Nanobody design against a TlpA family protein disulfide reductase

The target was a TlpA family protein disulfide reductase from Actinomycetota.

Target sequence: MRLNLCVRALRLLFVLSLLTGAGCTKSTNANPFPPCTPHSFTSPGKPLPDCTFEGFNGSPTLRLATLRGKPTVLNFWASWCIQCIGEMPAFQQVYASLGGKVAFVGINVLNLQGETMGAGQAFAKRTGVHYKLAFDPHGLLYGHFQNPLRPAMPITVFVDARGIVKELNIGALDAKTLRQKIKTDFGIT

Starting nanobody, numbered sequentially like the target: QVQLQESGGGLVQAGGSLRLSCTASGRTFSELVMGWFRQAPGKEREFVATVGLSPSDTDYADSVKGRFTISRDNAKNTVYLQMNSLKPEDTAVYYCAAAYYPGYGTGIPTTYWGQGTQVTVSS

Backbone model:
Amino acid sequence: MRLNLCVRALRLLFVLSLLTGAGCTKSTNANPFPPCTPHSFTSPGKPLPDCTFEGFNGSPTLRLATLRGKPTVLNFWASWCIQCIGEMPAFQQVYASLGGKVAFVGINVLNLQGETMGAGQAFAKRTGVHYKLAFDPHGLLYGHFQNPLRPAMPITVFVDARGIVKELNIGALDAKTLRQKIKTDFGIT
Amino acid sequence: QVQLQESGGGLVQAGGSLRLSCTASGRTFSELVMGWFRQAPGKEREFVATVGLSPSDTDYADSVKGRFTISRDNAKNTVYLQMNSLKPEDTAVYYCAAAYYPGYGTGIPTTYWGQGTQVTVSS
């Protein structure tokens, strides 16, 4: 029976000296966003949590920290949401003109009131949107902006280039209102 | 499985105060969003207040802001609604509600309801 503790000490001296050098640089590489945990309501003026989501249709995973440097419109939706049907084409319209300056991310909230991956994919296909879509497993990020006793859909969150939440909008937005909020929150037209 | 029991309702004069309590039995109270809803005769049930997992994560209906305060005591598995400056229009059956935050437990989240407690505010 091998005792892993004894074998570890001597062989790791070489590896430890290499890791010590690399470890110093890695220990200074702090994530500027708070962790993505199932707690704490996030409000305007606070940093967006650093969540990781599965992309639609085999797309790469989305880590929210990668949105830093560009203003972002996050749109939370579910396939059971009648108002989401009406607004997502308007989001596509604005994305077609401003997507070079503003990131658009549509987030399907899985498991909220029975939302499934298949239902979300079918719904997104019907809306015809071409901006980035991702799944929020079990509504982890959604819970930072809403609670399950008042599941409001859709929700749109406006995040500046530093990762700070500027505005939270509950309810559907048309293209005109969405452009006005992008102008007000980000100074972009 | 979560069971909710309200208490503290009753008859009170306008301008008075009441404190409602709701005790939860079952598992994992610290993972529940807690809230109060009310239903007046002939009206649909309406939102009153919620408190998230953090005690500071509160939300209120506009009609009760500044008069009602929701709080929770995780050690006692209890949520409270302190109702001050009561008005006749606050007369309703008050229901305690609970739901798990997304990401806790298995399966699809459900809303748990208490049986309700009557609050009557006389003019």
């Amino acid at each position: 029976m091998r005792l892993n503790l004894c074998v570890r000490a001597l062989r790791l001296l070489f590896v430890l000296s290499l890791l010590t050098g690399a470890g110093c640089t890695k220990s200074t590489n702090a994530n500027p966003f708070p962790p993505c945990t199932p707690h704490s309501f996030t409000s305007p003026g606070k940093p967006l949590p650093d969540c990781t989501f599965e992309g639609f249709n085999g797309s790469p995973t989305l880590r929210l920290a990668t949105l830093r440097g560009k203003p972002t419109v996050l749109n939370f939706w579910a396939s059971w949401c009648i108002q989401c049907i009406g607004e997502m084409p308007a989001f596509q319209q604005v994305y077609a003109s401003l997507g070079g300056k503003v990131a658009f991310v549509g987030i399907n909230v899985l498991n909220l009131q029975g939302e499934t991956m298949g239902a979300g994919q079918a719904f997104a296909k019907r809306t015809g949107v071409h901006y980035k879509l991702a799944f929020d497993p079990h509504g982890l990020l959604y819970g930072h902006f809403q609670n399950p006793l008042r599941p409001a859909m859709p929700i749109t969150v406006f995040v500046d280039a530093r990762g700070i939440v500027k505005e939270l909008n509950i309810g559907a937005l048309d293209a005109k209102t969405l452009r006005q909020k992008i102008k007000t929150d980000f100074g972009i037209t | 499985q979560v069971q909710l029991q309200e208490s503290g309702g009753g008859l009170v004069q306008a301008g008075g105060s009441l404190r409602l309590s709701c005790t939860a039995s079952g598992r994992t109270f610290s993972e529940l969003v807690m809230g109060w809803f009310r239903q007046a005769p002939g009206k649909e049930r309406e939102f009153v207040a919620t408190v998230g997992l953090s005690p500071s994560d509160t939300d209120y209906a506009d009609s009760v802001k500044g008069r009602f305060t929701i709080s929770r005591d995780n050690a006692k598995n209890t949520v409270y609604l302190q109702m001050n400056s009561l008005k006749p229009e606050d007369t309703a059956v008050y229901y305690c509600a609970a739901a798990y935050y997304p990401g806790y437990g298995t399966g699809i989240p459900t809303t748990y309801w208490g049986q309700g407690t009557q609050v009557t505010v006389s003019s």

All structures and binding outcomes described here were computed, and none came from an assay.

The first round examined valine 33 to alanine in the binder's CDR1. Predicted binding was essentially unaffected. Val33 had rested against the target's Pro148 and Leu149, and the shorter alanine reached only Pro148. A new hydrogen bond from the backbone of binder Val51 to target Asn147 may have offset the loss. The starting design remained the baseline.

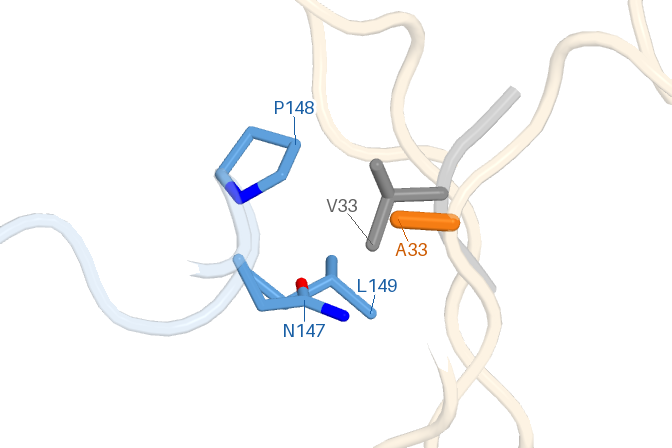
Valine 33 to alanine near target Asn147, Pro148 and Leu149, with the old side chain gray, the new one orange and target residues blue. Dashes in these pictures mark polar contacts in a single prediction; a bond that most other predictions lack is treated as absent in the text.

Glycine 107 to leucine and isoleucine 108 to glutamate, both in CDR3, were together favorable for predicted binding. Gly107 had made no lasting contact, whereas leucine lay against the target's Asn111, Leu112 and His138. Ile108 had only grazed the target, while glutamate rested on target Leu112 and hydrogen bonded to the backbone of Gln113. The pair seemed to add both nonpolar surface and a polar anchor, though their shares could not be separated. Both entered the baseline.

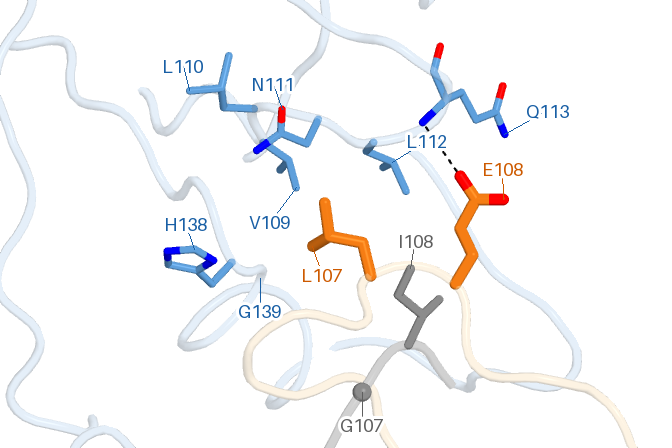
Glycine 107 to leucine and isoleucine 108 to glutamate near target Asn111, Leu112, Gln113 and His138, with the old binder laid onto the new pose.

With leucine 32 to phenylalanine in CDR1, the variant was predicted to bind worse. Neither side chain held a contact with the target, so the effect was probably indirect. Binder Tyr101 left target Ser40 and Phe41 for Gln146, while binder Ser54 and Asp57 gained polar links to target Lys46. These mixed changes did not clearly explain the decline. Leu32 stayed.

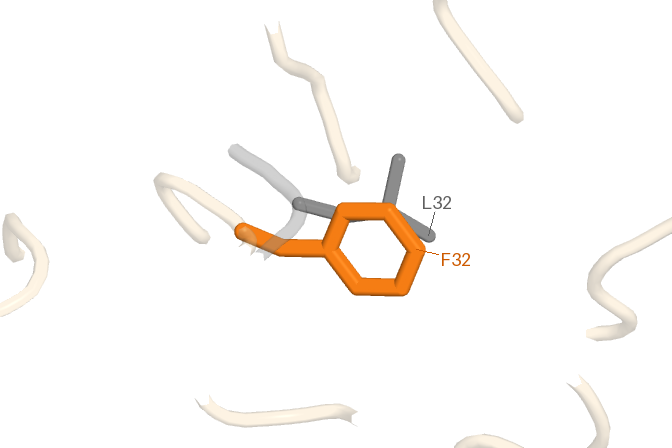
Leucine 32 to phenylalanine, with no target residue close enough to draw.

The next round set glycine 35 to isoleucine, alanine 97 to isoleucine and leucine 107 to threonine against the baseline. The predicted advantage went to the baseline by a wide margin, and the variant could not be placed reliably on the target. Gly35 in CDR1 had skimmed target Leu149, and Ala97 in CDR3 had sat against it. Branched side chains may have crowded that space, while threonine offered less nonpolar surface than Leu107. No single swap could be blamed, and none was kept.

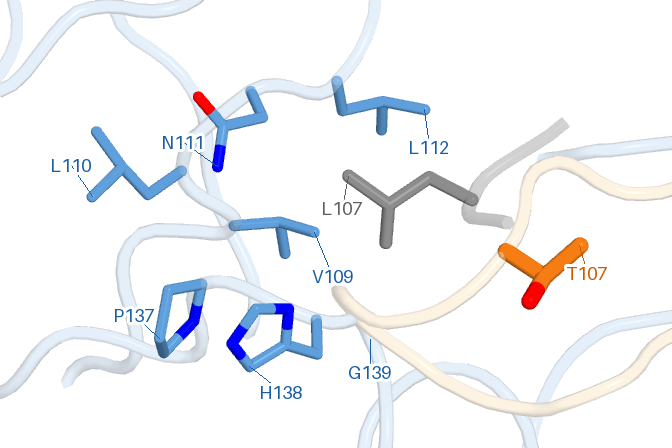
Leucine 107 to threonine near target Asn111, Leu112 and His138, with the variant laid onto the earlier design's pose.

Leucine 107 to lysine was then examined alone, and it diminished predicted binding. Leucine's contacts with target Asn111, Leu112 and His138 shrank to a glancing touch on Asn111. A new backbone hydrogen bond between binder Gly103 and target His138 did not make up for it. This patch appeared to suit a compact hydrophobic group better than a flexible, charged one, and Leu107 was retained.

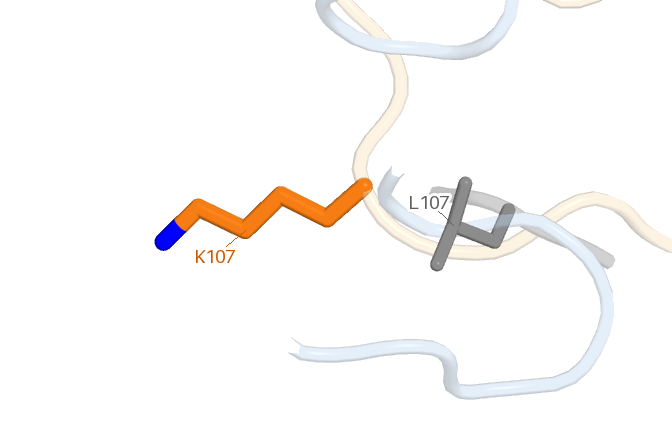
Leucine 107 to lysine, with the old binder laid onto the new pose and no target residue close enough to draw.

Proline 102 to glycine in CDR3 was unfavorable for predicted binding. The proline had nestled against target Gly143, Gln146 and Pro148, but glycine merely brushed His39. Binder Glu108 also lost its packing on target Leu112. Removing the ring probably both cost contact surface and loosened the loop, so the baseline kept Pro102.

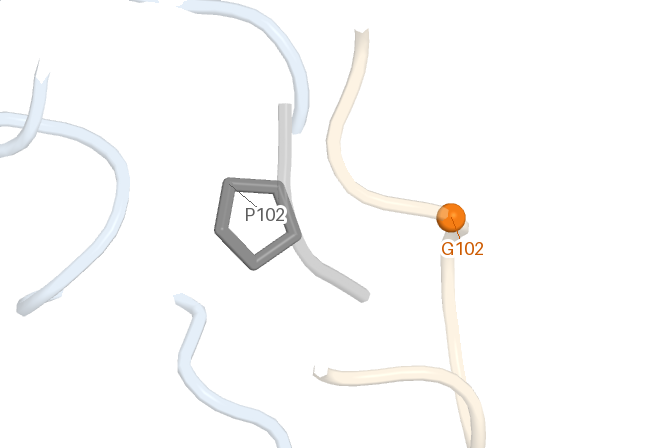
Proline 102 to glycine, with the old binder laid onto the new pose and no target residue close enough to draw.

The glycine 52 to tryptophan variant, altered in CDR2, was predicted to bind better. Where glycine had offered no stable contact, the indole ring lay against target Phe41 and Asn147. Binder Glu108 also gained packing on target Gln113, although binder Thr50 lost touch with Leu149. A broad aromatic side chain apparently filled unused space beside the target's phenylalanine. Trp52 joined the baseline.

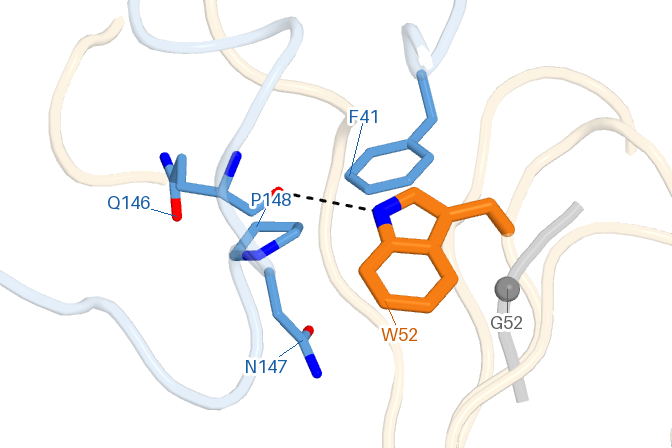
Glycine 52 to tryptophan near target Phe41, Gln146, Asn147 and Pro148.

When tryptophan 52 to aspartate and leucine 107 to phenylalanine were compared with the baseline, the prediction favored the baseline. The small, charged aspartate lost target Phe41 and scarcely reached Asn147. Phe107 kept target Asn111 and His138 but missed Leu112 and Gly139, perhaps because a flat ring fitted less closely than leucine. Either loss could have mattered, and both swaps were dropped.

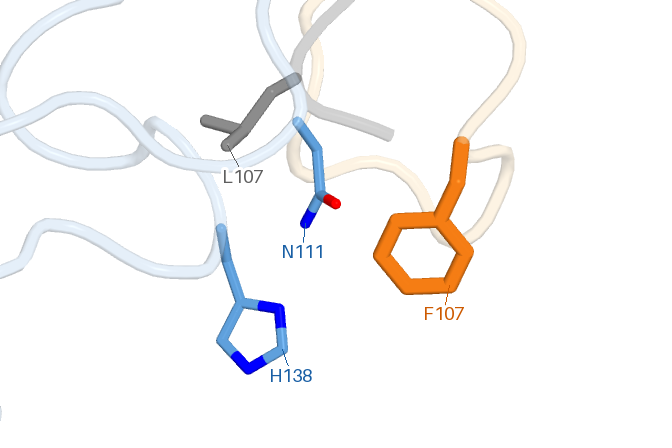
Leucine 107 to phenylalanine near target Asn111 and His138, with the old binder laid onto the new pose.

The following round examined glycine 103 to lysine and tyrosine 104 to isoleucine in CDR3. Predicted binding hardly moved. Position 103 traded a faint contact with target Pro38 for one with His138, and position 104 moved from target Pro38 to Leu140. Binder Ala99 lost target Leu149. One nonpolar contact seemed to substitute for another at position 104, and the baseline stood.

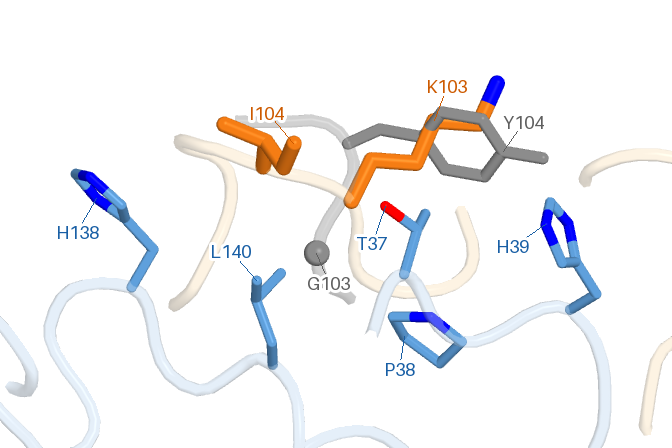
Tyrosine 104 to isoleucine and glycine 103 to lysine near target Pro38, His138 and Leu140.

Valine 33 to alanine, paired with aspartate 57 to glutamate in CDR2, was unfavorable in the prediction. Ala33 still reached target Pro148 and Leu149. Asp57 had rested on target Phe41 and formed a salt bridge with Lys46, but glutamate only skirted Ser43 and Pro44, and the binder shifted on the target. Since Ala33 had been tolerated on the starting design, the longer acid was the likelier cause, though it was not tested alone. Neither swap was kept.

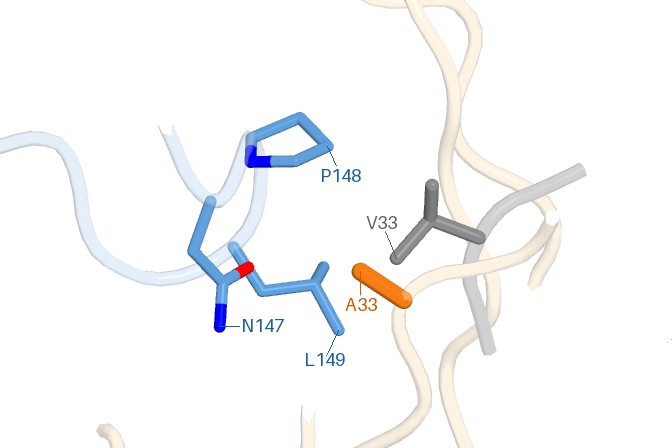
Valine 33 to alanine near target Asn147, Pro148 and Leu149.

With threonine 50 to serine and aspartate 57 to serine, both in CDR2, the variant was expected to bind far worse. Ser50 preserved the hydrogen bond to target Asn147 but, lacking threonine's methyl group, no longer packed against it. Ser57 gave up target Phe41 and the salt bridge to Lys46, leaving a light touch on Ser43. The joint result suggested that small polar groups could not replace the lost packing and charge. The baseline was unchanged.

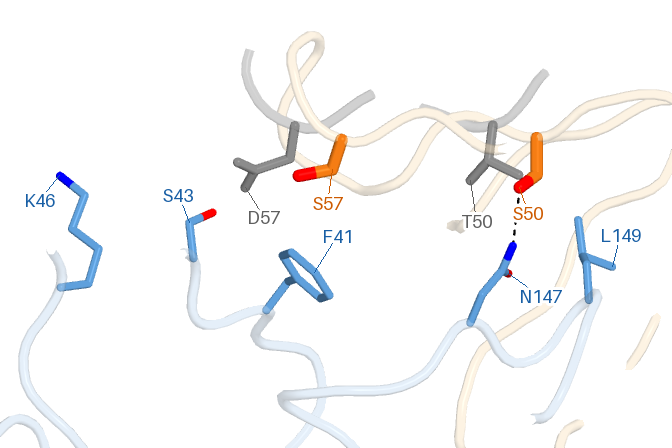
Threonine 50 to serine and aspartate 57 to serine near target Phe41, Ser43, Lys46 and Asn147.

Leucine 32 to phenylalanine, alanine 99 to proline and tyrosine 104 to phenylalanine were next set against the baseline, which held the predicted advantage. The binder settled differently, with Phe32 now on target Thr37 and Pro38. In CDR3, Pro99 kept target Leu149 but lost Pro148, and Phe104 lost the tyrosine's contact with Pro38. Binder Leu107 also came away from target Leu112 and His138. Proline may have reshaped the loop, but its role was not isolated. All three were discarded.

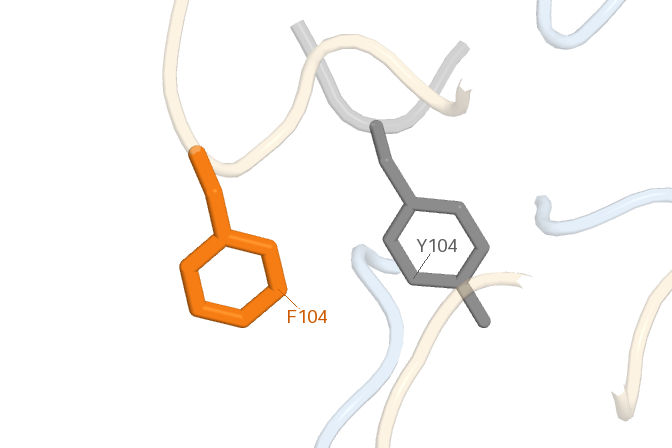
Tyrosine 104 to phenylalanine, with the old binder laid onto the new pose and no target residue close enough to draw.

Tryptophan 52 to glycine and tyrosine 104 to glycine were examined together and weakened predicted binding. Gly52 came only loosely near target Ser40 and Phe41, while Gly104 had no lasting contact with Pro38. The binder moved, and its Glu108 stopped packing on target Leu112 and Gln113. The result agreed with the earlier gain from tryptophan, although both rings were removed at once. The baseline kept them.

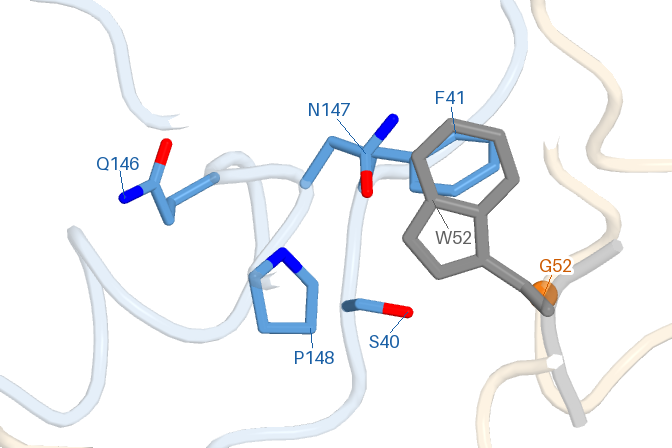
Tryptophan 52 to glycine near target Ser40, Phe41, Asn147 and Pro148.

Alanine 99 to proline, tyrosine 100 to glycine and leucine 107 to isoleucine, all in CDR3, were unfavorable for modelled binding. Pro99 retained target Pro148 and Leu149, and position 100 had no firm contact before or after. In a shifted pose, however, Ile107 lost leucine's whole patch, and binder Glu108 lost target Leu112 and its hydrogen bond to Gln113. Altered backbone flexibility or isoleucine's different branching could have displaced the loop. None was carried forward.

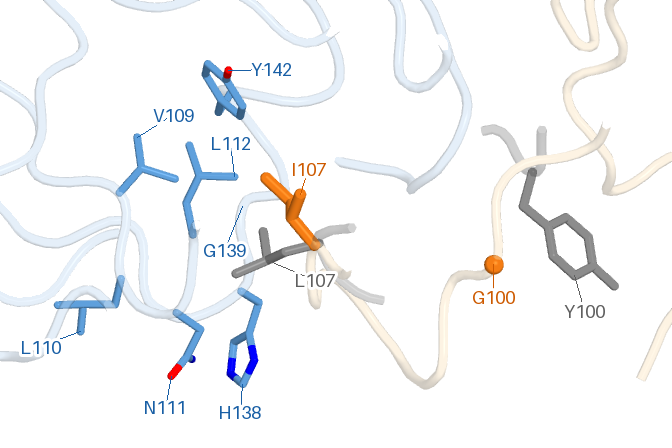
Leucine 107 to isoleucine and tyrosine 100 to glycine, with target Asn111, Leu112, His138 and Gly139 among the residues drawn.

The variant combining leucine 32 to phenylalanine, glycine 105 to histidine and threonine 111 to isoleucine was predicted to bind better. In CDR3, His105 reached target His138, where glycine had made no stable contact. Binder Ile111 settled against target Leu149, a hydrophobic partner that threonine had only brushed. New hydrogen bonds linked binder Asp59 to target Asn147 and the backbone of binder Thr106 to target His39. Phe32 still had no steady contact and had been unfavorable alone, so the CDR3 swaps were the more plausible contributors. All three entered the baseline.

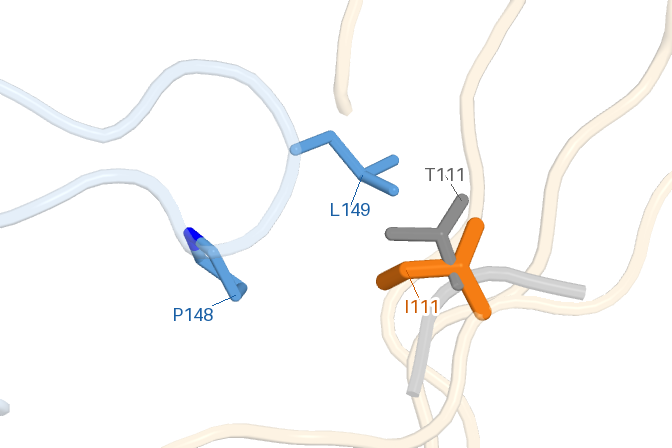
Threonine 111 to isoleucine near target Pro148 and Leu149.

Alanine 97 to tyrosine, compared with that baseline, left the baseline far ahead in predicted binding. Alanine's methyl group had sat against target Leu149, and with tyrosine no dependable binding arrangement emerged. Together with the earlier variant containing Ile97, this suggested too little room for a bulky side chain. Ala97 stayed.

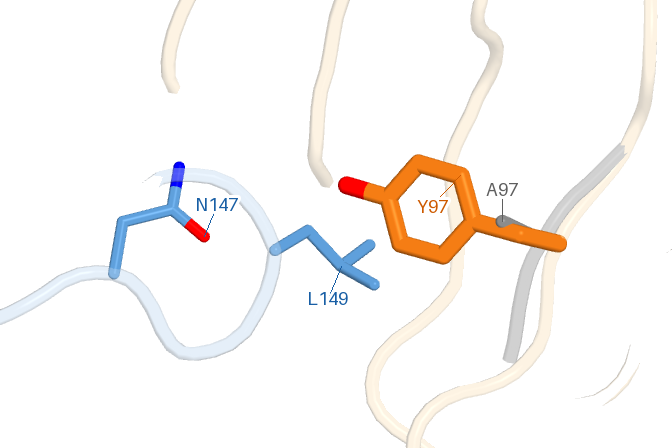
Alanine 97 to tyrosine near target Asn147 and Leu149, with the variant laid onto the earlier design's pose.

Another round examined leucine 53 to arginine in CDR2 with tyrosine 104 to phenylalanine. Predicted binding was about the same. Arginine, like leucine, only grazed target His39, and phenylalanine preserved the packing on target Pro38. Position 53 thus seemed peripheral, and the Tyr104 hydroxyl dispensable in this setting. Neither swap was adopted.

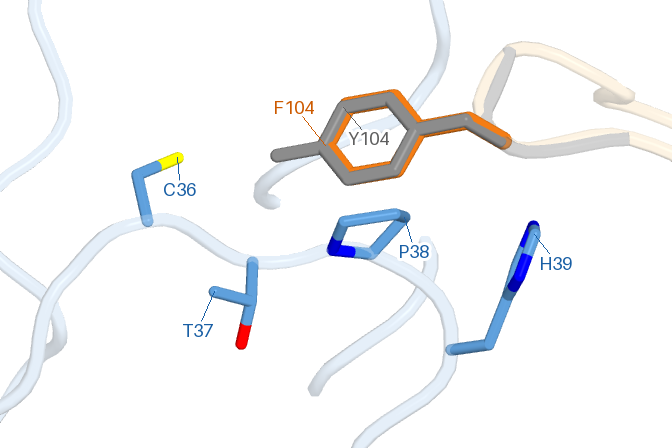
Tyrosine 104 to phenylalanine near target Cys36, Thr37, Pro38 and His39.

The best design overall carried Phe32, Trp52, His105, Leu107, Glu108 and Ile111. It was predicted to bind far better than the starting nanobody, with a confidently modelled interface.

Final sequence: QVQLQESGGGLVQAGGSLRLSCTASGRTFSEFVMGWFRQAPGKEREFVATVWLSPSDTDYADSVKGRFTISRDNAKNTVYLQMNSLKPEDTAVYYCAAAYYPGYHTLEPTIYWGQGTQVTVSS

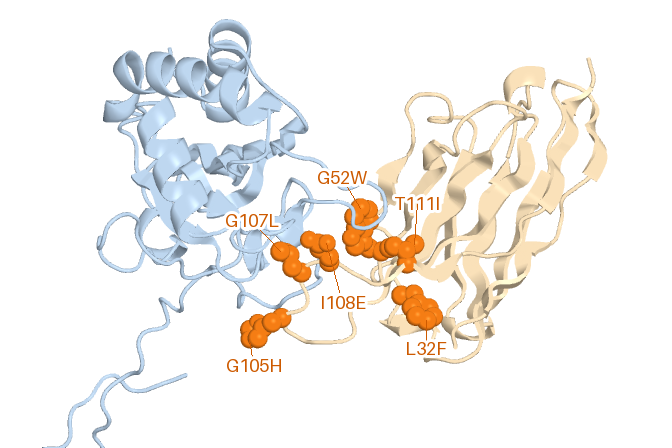
The whole final complex, with the target pale blue, the binder pale orange and side chains that differ from the start as orange spheres.

The predictions favored a binder that enclosed the target's loop from Asn147 to Arg150. Target Pro148 and Leu149 sat among nonpolar binder side chains: Val33, Phe37, Ala99, Ile111 and a small Ala97. Target Asn147 took hydrogen bonds from binder Thr50 and Asp59, while target Arg150 paired with that aspartate and lay against binder Phe47. Beside target Phe41, the preferred binder residues were a large aromatic at 52 and a short acid at 57.

Along the binder's CDR3, the predictions favored leucine at 107 against target Asn111 and Leu112, with glutamate at 108 bonding to the target's Gln113 backbone. Binder Tyr101 met target His39, Gln146 and Pro148, and binder His105 met target His138. Binder positions 53 and 103 seemed permissive, as did 104 among the large, mostly nonpolar side chains tried. The changes to avoid, on these predictions, were bulk at 97, lysine at 107, glycine at 102 and loss of the ring at 52. Proline at 99 and replacements for Thr50 or Asp57 also looked risky, though they were only tested alongside other swaps.